Fitting a nanobody to a leucine-rich repeat protein

How do you grip a surface where positively charged lysines lie among aromatic rings and aliphatic side chains? Charged groups give up water reluctantly, while their greasy neighbours favor being covered. That is the problem posed by this site on a leucine-rich repeat-containing protein from Sulfurovum.

Our target sequence is: MHKQALEKIALCKKKKLTYLDLSGLGLTEVPSELAALIWLETLSLSDNHISDITPLSSLKKLHKLSLSHNRISDLSPLSSHAKMKFLFIQENHITNITPLHHLTALKKVVAHNNHIQDVTSLTSQQNLVYLDLKDNPIQDVNILNTFSNLLVIKI

Our starting binder, a nanobody, is: EVQLVESGGGLVQPGGSLRLSCAASDYSSSIDDFGWYRQAPGKGREFVAAIIDDFNTDYADSVKGRFTISRDNSKNTVYLQMNSLRAEDTAVYYCAARGQRRRNYLYWGQGTQVTVSS

In silico complex, binder last:
Amino acid sequence: MHKQALEKIALCKKKKLTYLDLSGLGLTEVPSELAALIWLETLSLSDNHISDITPLSSLKKLHKLSLSHNRISDLSPLSSHAKMKFLFIQENHITNITPLHHLTALKKVVAHNNHIQDVTSLTSQQNLVYLDLKDNPIQDVNILNTFSNLLVIKI
Amino acid sequence: EVQLVESGGGLVQPGGSLRLSCAASDYSSSIDDFGWYRQAPGKGREFVAAIIDDFNTDYADSVKGRFTISRDNSKNTVYLQMNSLRAEDTAVYYCAARGQRRRNYLYWGQGTQVTVSS
Repeated sequence: MHKQALEKIALCKKKKLTYLDLSGLGLTEVPSELAALIWLETLSLSDNHISDITPLSSLKKLHKLSLSHNRISDLSPLSSHAKMKFLFIQENHITNITPLHHLTALKKVVAHNNHIQDVTSLTSQQNLVYLDLKDNPIQDVNILNTFSNLLVIKI
Repeated sequence: EVQLVESGGGLVQPGGSLRLSCAASDYSSSIDDFGWYRQAPGKGREFVAAIIDDFNTDYADSVKGRFTISRDNSKNTVYLQMNSLRAEDTAVYYCAARGQRRRNYLYWGQGTQVTVSS
């Protein structure tokens, strides 16, 4: 599975592809070679066993990222991804979403099945239209009012 | 101010099809994001489908595989193709929209009735 991911990364690098799908490869770590693909706009790492996403910190051009169904708890490597529009982080071990606070381009966030309690980092996101927080221990008892301007809010 | 006008509702037999349209009129810019909601008598409004930036679609589980959301950007119009209709799809269907320049505004249409009855 790691070898298959490296082959996909090598092809992406050779052809300068803006899209890369490394989903469902049984990865326990993000291959360090991924950090060199700084032109990437769309990346999927869904359905793996990843916990450390530090290699993604260099991928500043990402506007769509799927990390769904992994073992991630620390989102700090994403704190400066200013172009991020679509973020899929569902089915992880996330509690702290403060790294998302300055990602003002966010339009859609899917974060169901985590351990998120505090969503104040998302309350002033002016581009946000879709937020899925199902199966999280959200503490805001008025959350539907807090996010009443979203097209879609799931709790 | 965006005004949303739904059309295409009506009476249809179980197993039949309808296509709903929602035209955004009185607009100064493109609308990026549309949704469809429905409300059956005595029930709360429920999510049906959404399309975000033309490509990012989502559906309620109850309609997946039967309903398709799409849009025509040249007309600022969103569609809901409803196939294999069932009695439980009977409701007033509402269009919702979010304009890119007025992010604090969620706009709603007045609704179109869909009735599935033999």

All structures and binding changes here are computed predictions, not measurements. Numbering runs sequentially along each chain, with no antibody scheme. Each design is made from the best so far, which we call the template.

We begin in the binder's CDR2 loop, with asparagine in place of Asp53. Predicted binding is sharply reduced. The aspartate forms salt bridges with target Lys85 and Lys107 and rests against Phe86, whereas the variant has no reliable placement. Asparagine is similar in size but neutral, so the charge is probably what matters.

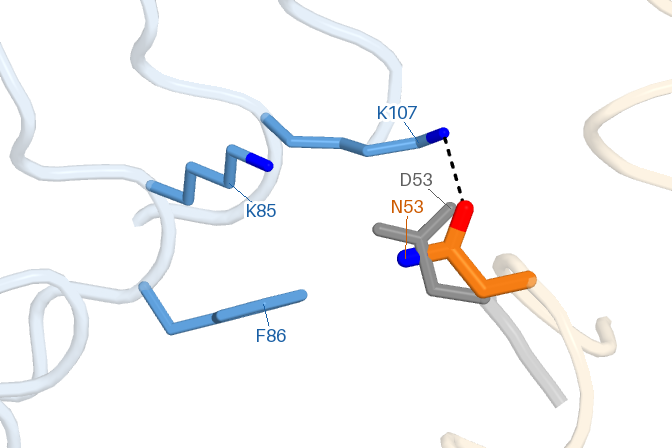
Asparagine (orange) in place of binder Asp53 (gray), with target Lys85, Phe86 and Lys107 in blue. Here and below, any dashes link polar atoms that lie close in one sampled model; the text follows the consensus of the predictions, so the two can differ.

Next, methionine goes in place of Gly35 in CDR1 and of Ile52 and Asp58 in CDR2. This is predicted to destabilize the complex greatly. In the template, Gly35 grazes target Leu151, Ile52 covers target Val129 and Tyr130, and Asp58 hydrogen-bonds to that tyrosine and pairs with target Lys154. No convincing complex emerges, perhaps because the long side chains crowd the interface.

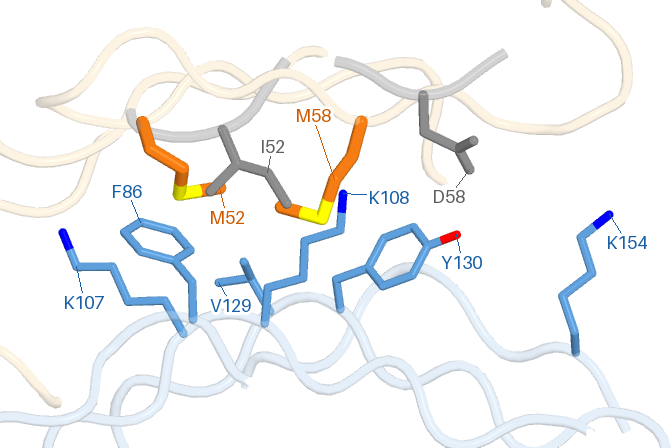
Methionines in place of binder Ile52 and Asp58, near target Val129, Tyr130 and Lys154.

Now take valine in place of Phe55 in CDR2 and, in CDR3, aspartate in place of Arg103 and valine in place of Leu106. This is expected to reduce affinity substantially. Position 55 has no stable contact either way, and Val106 still meets target Leu151 while adding Asn149. Arg103, however, lies against target Gln126 and hydrogen-bonds to Asn127, where aspartate only brushes Asn149. That loss is a plausible cause, though it is not isolated.

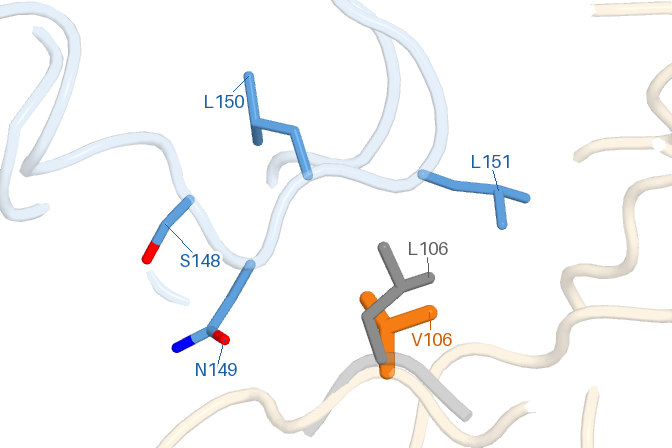
Valine in place of binder Leu106, near target Asn149 and Leu151.

Consider asparagine in place of Asp58, with valine in place of Ala96 and glutamine in place of Leu106 in CDR3. The design is predicted to be very damaging, and its position on the target is uncertain. It removes the charge facing target Lys154, while adding bulk and polarity near the hydrophobic target Leu151. Any of these could contribute.

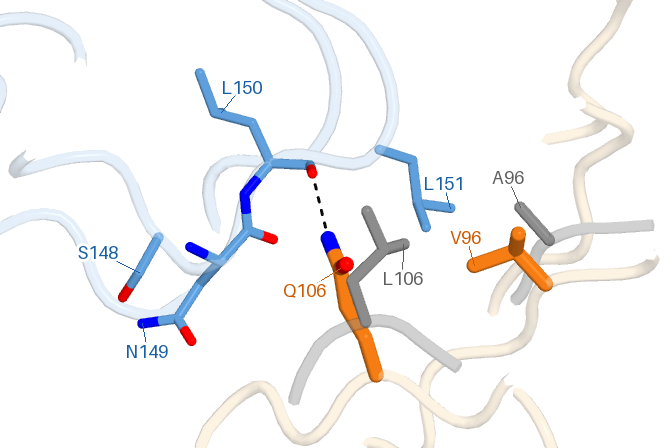
Glutamine in place of binder Leu106 and valine in place of Ala96, near target Asn149 and Leu151.

With arginine in place of Asn104 in CDR3, predicted binding is essentially unchanged. The asparagine skims target Asn149, while the arginine reaches Gln126 and hydrogen-bonds to Asn127. But binder Arg103 loses its own bond to that residue, so gain and loss may cancel. We keep the starting template.

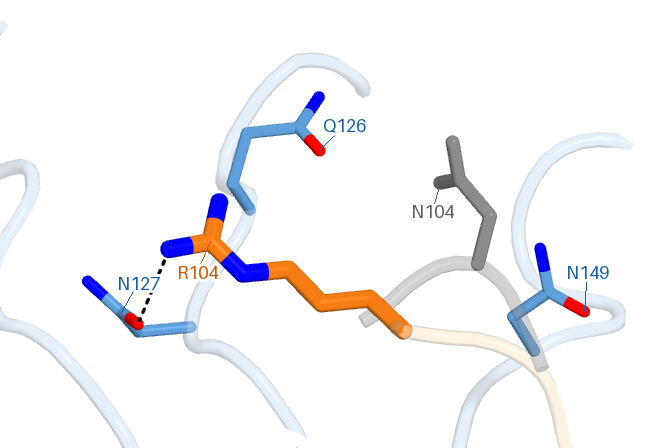
Arginine in place of binder Asn104, with target Gln126, Asn127 and Asn149.

The next design has valine in place of Asp33 in CDR1, tyrosine in place of Asp53 and tryptophan in place of Asp58. It is predicted to impair binding severely. These aspartates collectively pair with target Lys85, Lys107 and Lys154. No dependable arrangement is found without them, and losing the charge at binder position 53 could be explanation enough.

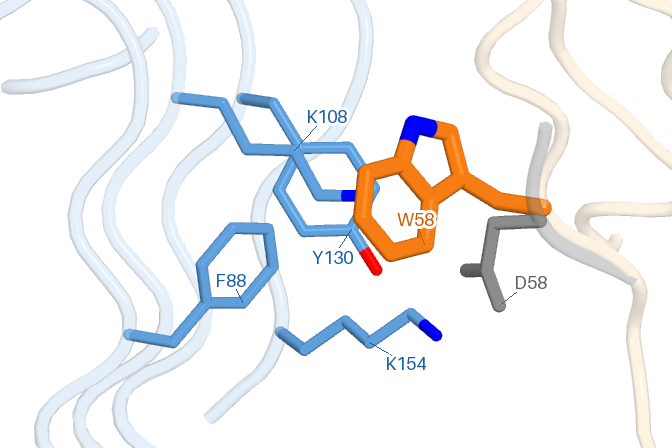
Tryptophan in place of binder Asp58, overlaid on the template's pose near target Tyr130 and Lys154.

We turn to isoleucine in place of Asp58, methionine in place of Ala96 and valine in place of Arg98 in CDR3. Predicted binding falls steeply, leaving no clear pose. Arg98 hydrogen-bonds to the target backbone at Gln126, Leu128 and Asn149. Its long, donor-rich side chain suits exposed carbonyls in a way valine cannot, although the other swaps may also cost something.

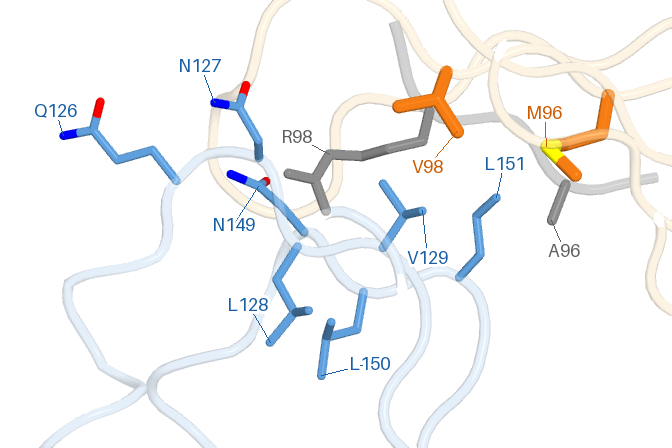
Valine in place of binder Arg98 and methionine in place of Ala96, near target Gln126, Leu128, Asn149 and Leu151.

Glutamate in place of Asn56, in CDR2, is predicted to stabilize the complex. The asparagine hydrogen-bonds to target Lys108; glutamate forms salt bridges with both Lys108 and Lys64 and leans on Phe86. Added charge and reach seem to suit these lysines. Elsewhere, binder Phe55 settles against target Phe86, and the backbone of binder Asn104 bonds to target Asn149. This design becomes the template.

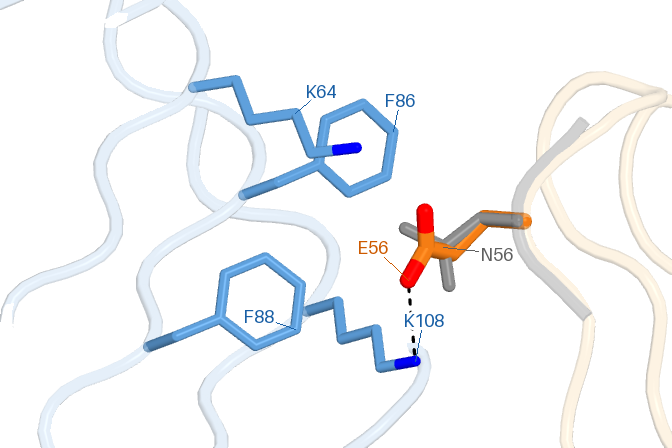
Glutamate in place of binder Asn56, with target Lys64, Phe86 and Lys108.

Now we put lysine in place of Gly35, tyrosine in place of Arg98 and glutamine in place of Asn104. This is expected to reduce affinity greatly, and the binder cannot be placed with confidence. Tyrosine is unlikely to reproduce arginine's bonds to the target backbone, and lysine may bring unwelcome bulk and charge beside target Leu151.

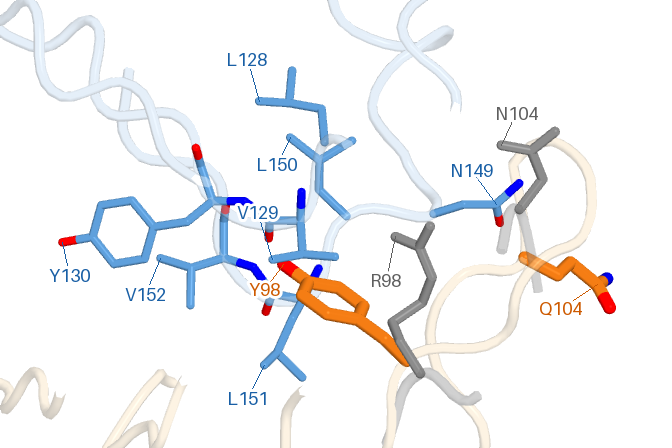
Tyrosine in place of binder Arg98 and glutamine in place of Asn104, overlaid on the template's pose near target Leu128, Val129 and Asn149.

Next come tyrosine in place of Ser29 and glycine in place of Asp33, both in CDR1, with arginine in place of Asn104. Predicted binding is improved. Position 29 makes no lasting contact before or after. Glycine gives up a salt bridge to target Lys107 and packing against Val129, but binder Asp32 picks up that lysine. Arg104 trades the backbone bond to target Asn149 for packing and hydrogen bonds with Gln126. Since that swap alone was neutral earlier, we cannot assign the credit. All three enter the template.

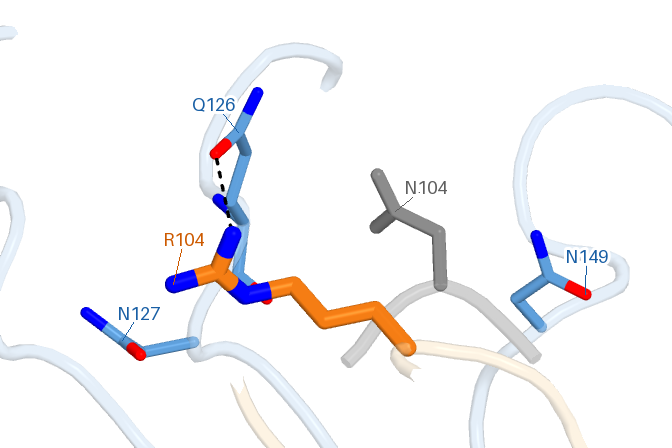
Arginine in place of binder Asn104, beside target Gln126, Asn127 and Asn149.

Valine in place of Ile52, phenylalanine in place of Asp58 and valine in place of Arg98 are together predicted to be highly damaging. The template's Ile52 touches target Phe86, Lys107, Lys108, Val129 and Tyr130. Shortening it may loosen that packing just as the polar bonds from binder positions 58 and 98 disappear, but there is no trustworthy structure to check.

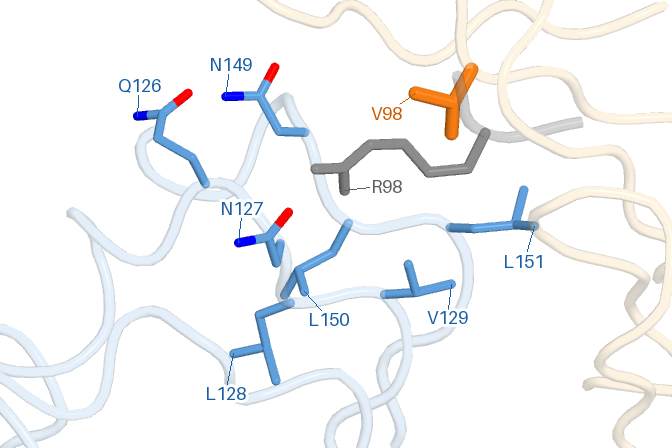
Valine in place of binder Arg98, near target Gln126, Leu128, Val129 and Asn149.

Suppose we put proline in place of Gly33, methionine in place of Asp58 and tyrosine in place of Ala96. This is predicted to destabilize the complex severely, leaving its geometry unresolved. The glycine and alanine both lightly touch target Leu151. Proline could strain the loop, and tyrosine may not fit.

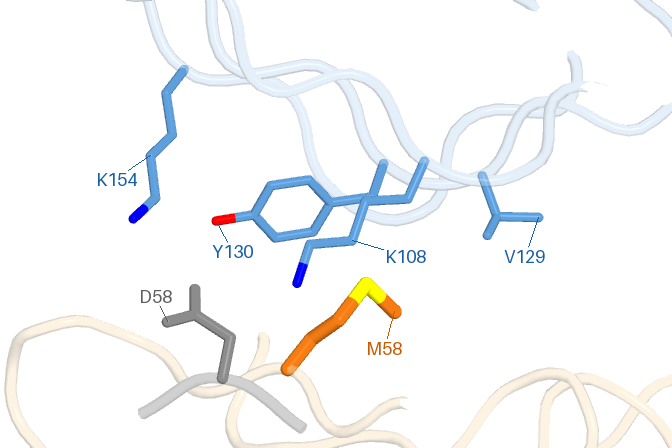
Methionine in place of binder Asp58, near target Tyr130 and Lys154.

Another design puts alanine in place of Asp58 and, in CDR3, arginine in place of Tyr105 and valine in place of Leu106. It is expected to enhance affinity. Alanine still rests on target Tyr130, without the hydrogen bond or the salt bridge to Lys154. Position 105 only skims target Asn149 either way, and valine keeps target Leu151 while releasing Asn149 and Leu150.

Those local losses do not explain the result, but there are gains elsewhere. Binder Phe47 meets target Lys154, the backbone of binder Thr57 bonds to target Lys108, and binder Arg98 reaches target Leu151. Perhaps smaller side chains let the surfaces settle closer. We carry all three swaps forward.

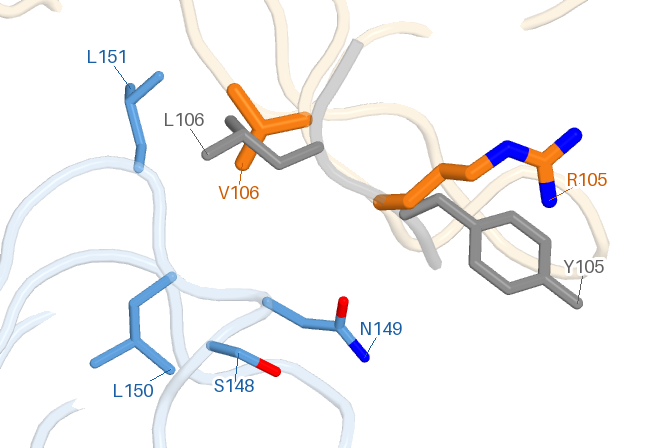
Valine in place of binder Leu106 and arginine in place of Tyr105, near target Asn149, Leu150 and Leu151.

With lysine in place of Asp32 in CDR1, valine in place of Asp53 and aspartate in place of Val106, predicted binding is greatly reduced. Both original aspartates pair with target Lys107, which would now face a like charge, while the new aspartate would face the greasy target Leu151. Such mismatches may be why no credible complex forms.

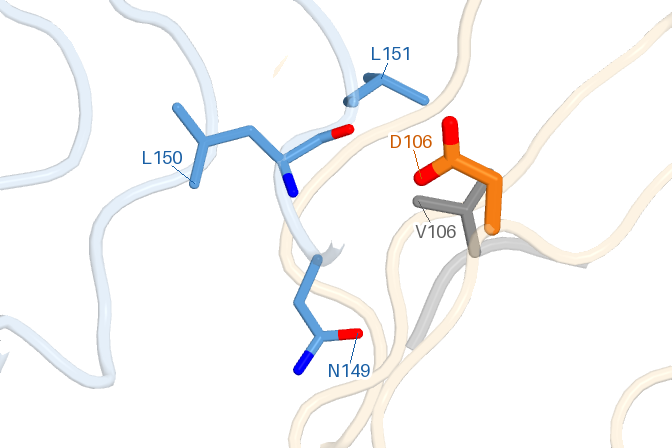
Aspartate in place of binder Val106, overlaid on the template's pose near target Asn149, Leu150 and Leu151.

Now take glutamate in place of Asp32, arginine in place of Gly33 and aspartate in place of Glu56. This is predicted to impair binding badly, with no settled placement. Both acids keep their charge but change length, which could upset their salt bridges to target Lys107, Lys64 and Lys108. The arginine also adds a bulky cation near this positive surface.

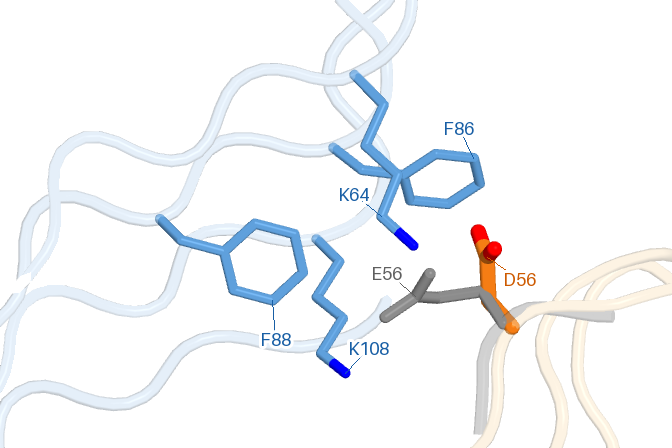
Aspartate in place of binder Glu56, overlaid on the template's pose near target Lys64, Phe86 and Lys108.

Lysine in place of Glu56, with tryptophan in place of both its neighbour Thr57 and Arg98, is predicted to be strongly damaging. The docking is too uncertain to read. Still, lysine would presumably repel target Lys64 and Lys108, and tryptophan cannot match arginine's spread of hydrogen bonds.

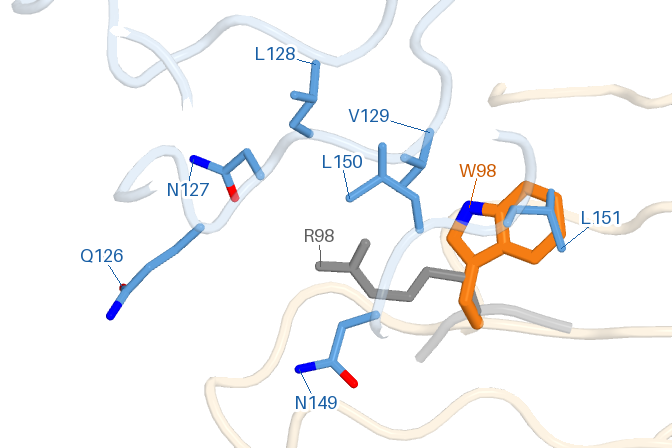
Tryptophan in place of binder Arg98, overlaid on the template's pose near target Gln126, Leu128 and Asn149.

Consider valine in place of Phe34 and glutamate in place of Gly35 in CDR1, with histidine in place of Arg104. Expected affinity drops sharply, and no pose is secure. The template's Phe34 and Gly35 both brush target Leu151, probably an awkward neighbour for a carboxylate. Histidine may also fall short of target Gln126, which the arginine hydrogen-bonds to.

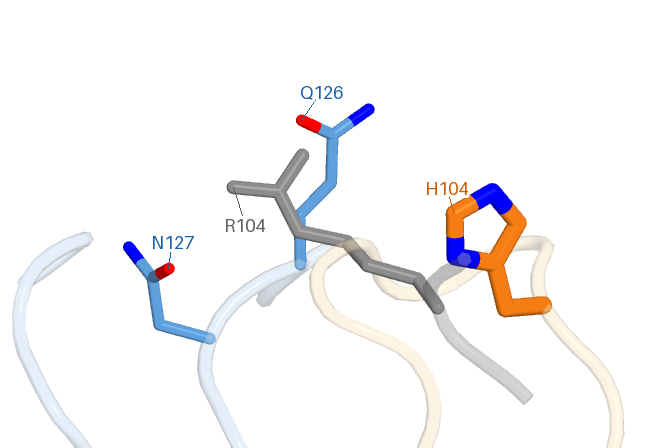
Histidine in place of binder Arg104, overlaid on the template's pose near target Gln126 and Asn127.

Within CDR3, we put threonine in place of Arg98, lysine in place of Arg104 and proline in place of Val106. This is predicted to destabilize the complex greatly. Threonine still contacts target Val129 and Leu151, and proline keeps Leu151. But the hydrogen bonds from position 98 to the target backbone vanish, and lysine leaves target Gln126, merely grazing Ser148 and Asn149. Binder Asp32 and Phe55 lose packing too. The remaining hydrophobic contact apparently cannot compensate.

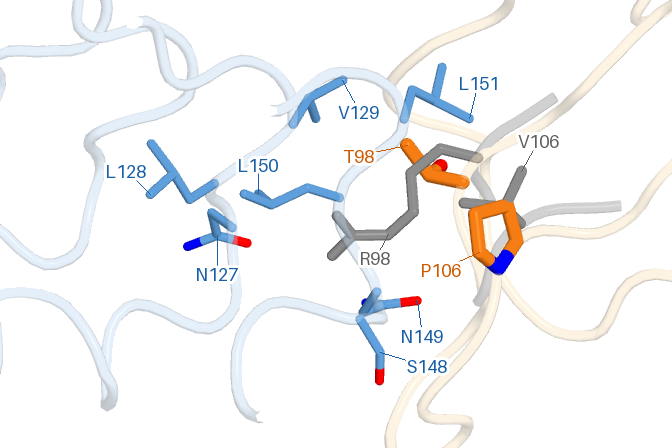
Threonine in place of binder Arg98 and proline in place of Val106, near target Val129, Asn149 and Leu151.

Our best design therefore carries Tyr29, Gly33, Glu56, Ala58, Arg104, Arg105 and Val106. Its interface is confidently modelled, and its predicted binding is far better than at the start.

Its sequence is: EVQLVESGGGLVQPGGSLRLSCAASDYSYSIDGFGWYRQAPGKGREFVAAIIDDFETAYADSVKGRFTISRDNSKNTVYLQMNSLRAEDTAVYYCAARGQRRRRRVYWGQGTQVTVSS

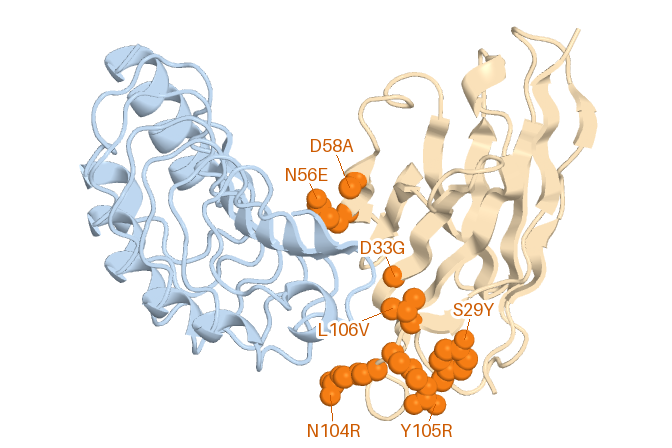
The final complex, with the target pale blue, the binder pale orange and side chains that differ from the start as orange spheres.

So what does this target want? The predictions favor acids facing its lysines: binder Asp53 at target Lys85 and Lys107, binder Glu56 at target Lys64 and Lys108, and binder Asp32 also at target Lys107. The first two have the clearest support, from single swaps. They also favor arginine at binder position 98 to bond with the target backbone, though it is only ever replaced alongside other swaps. Around these, binder Ile52, Phe55, Val106 and framework Phe47 supply hydrophobic packing, framework Tyr37 bonds to the backbone of target Leu151, and alanine suffices at binder position 58.

The predictions argue against neutralizing the binder's Asp53 and, less certainly because the swaps come in groups, against giving up Arg98, reversing the charge at 32 or 56, adding bulk at 35, 58 or 96, or putting a polar side chain at 106.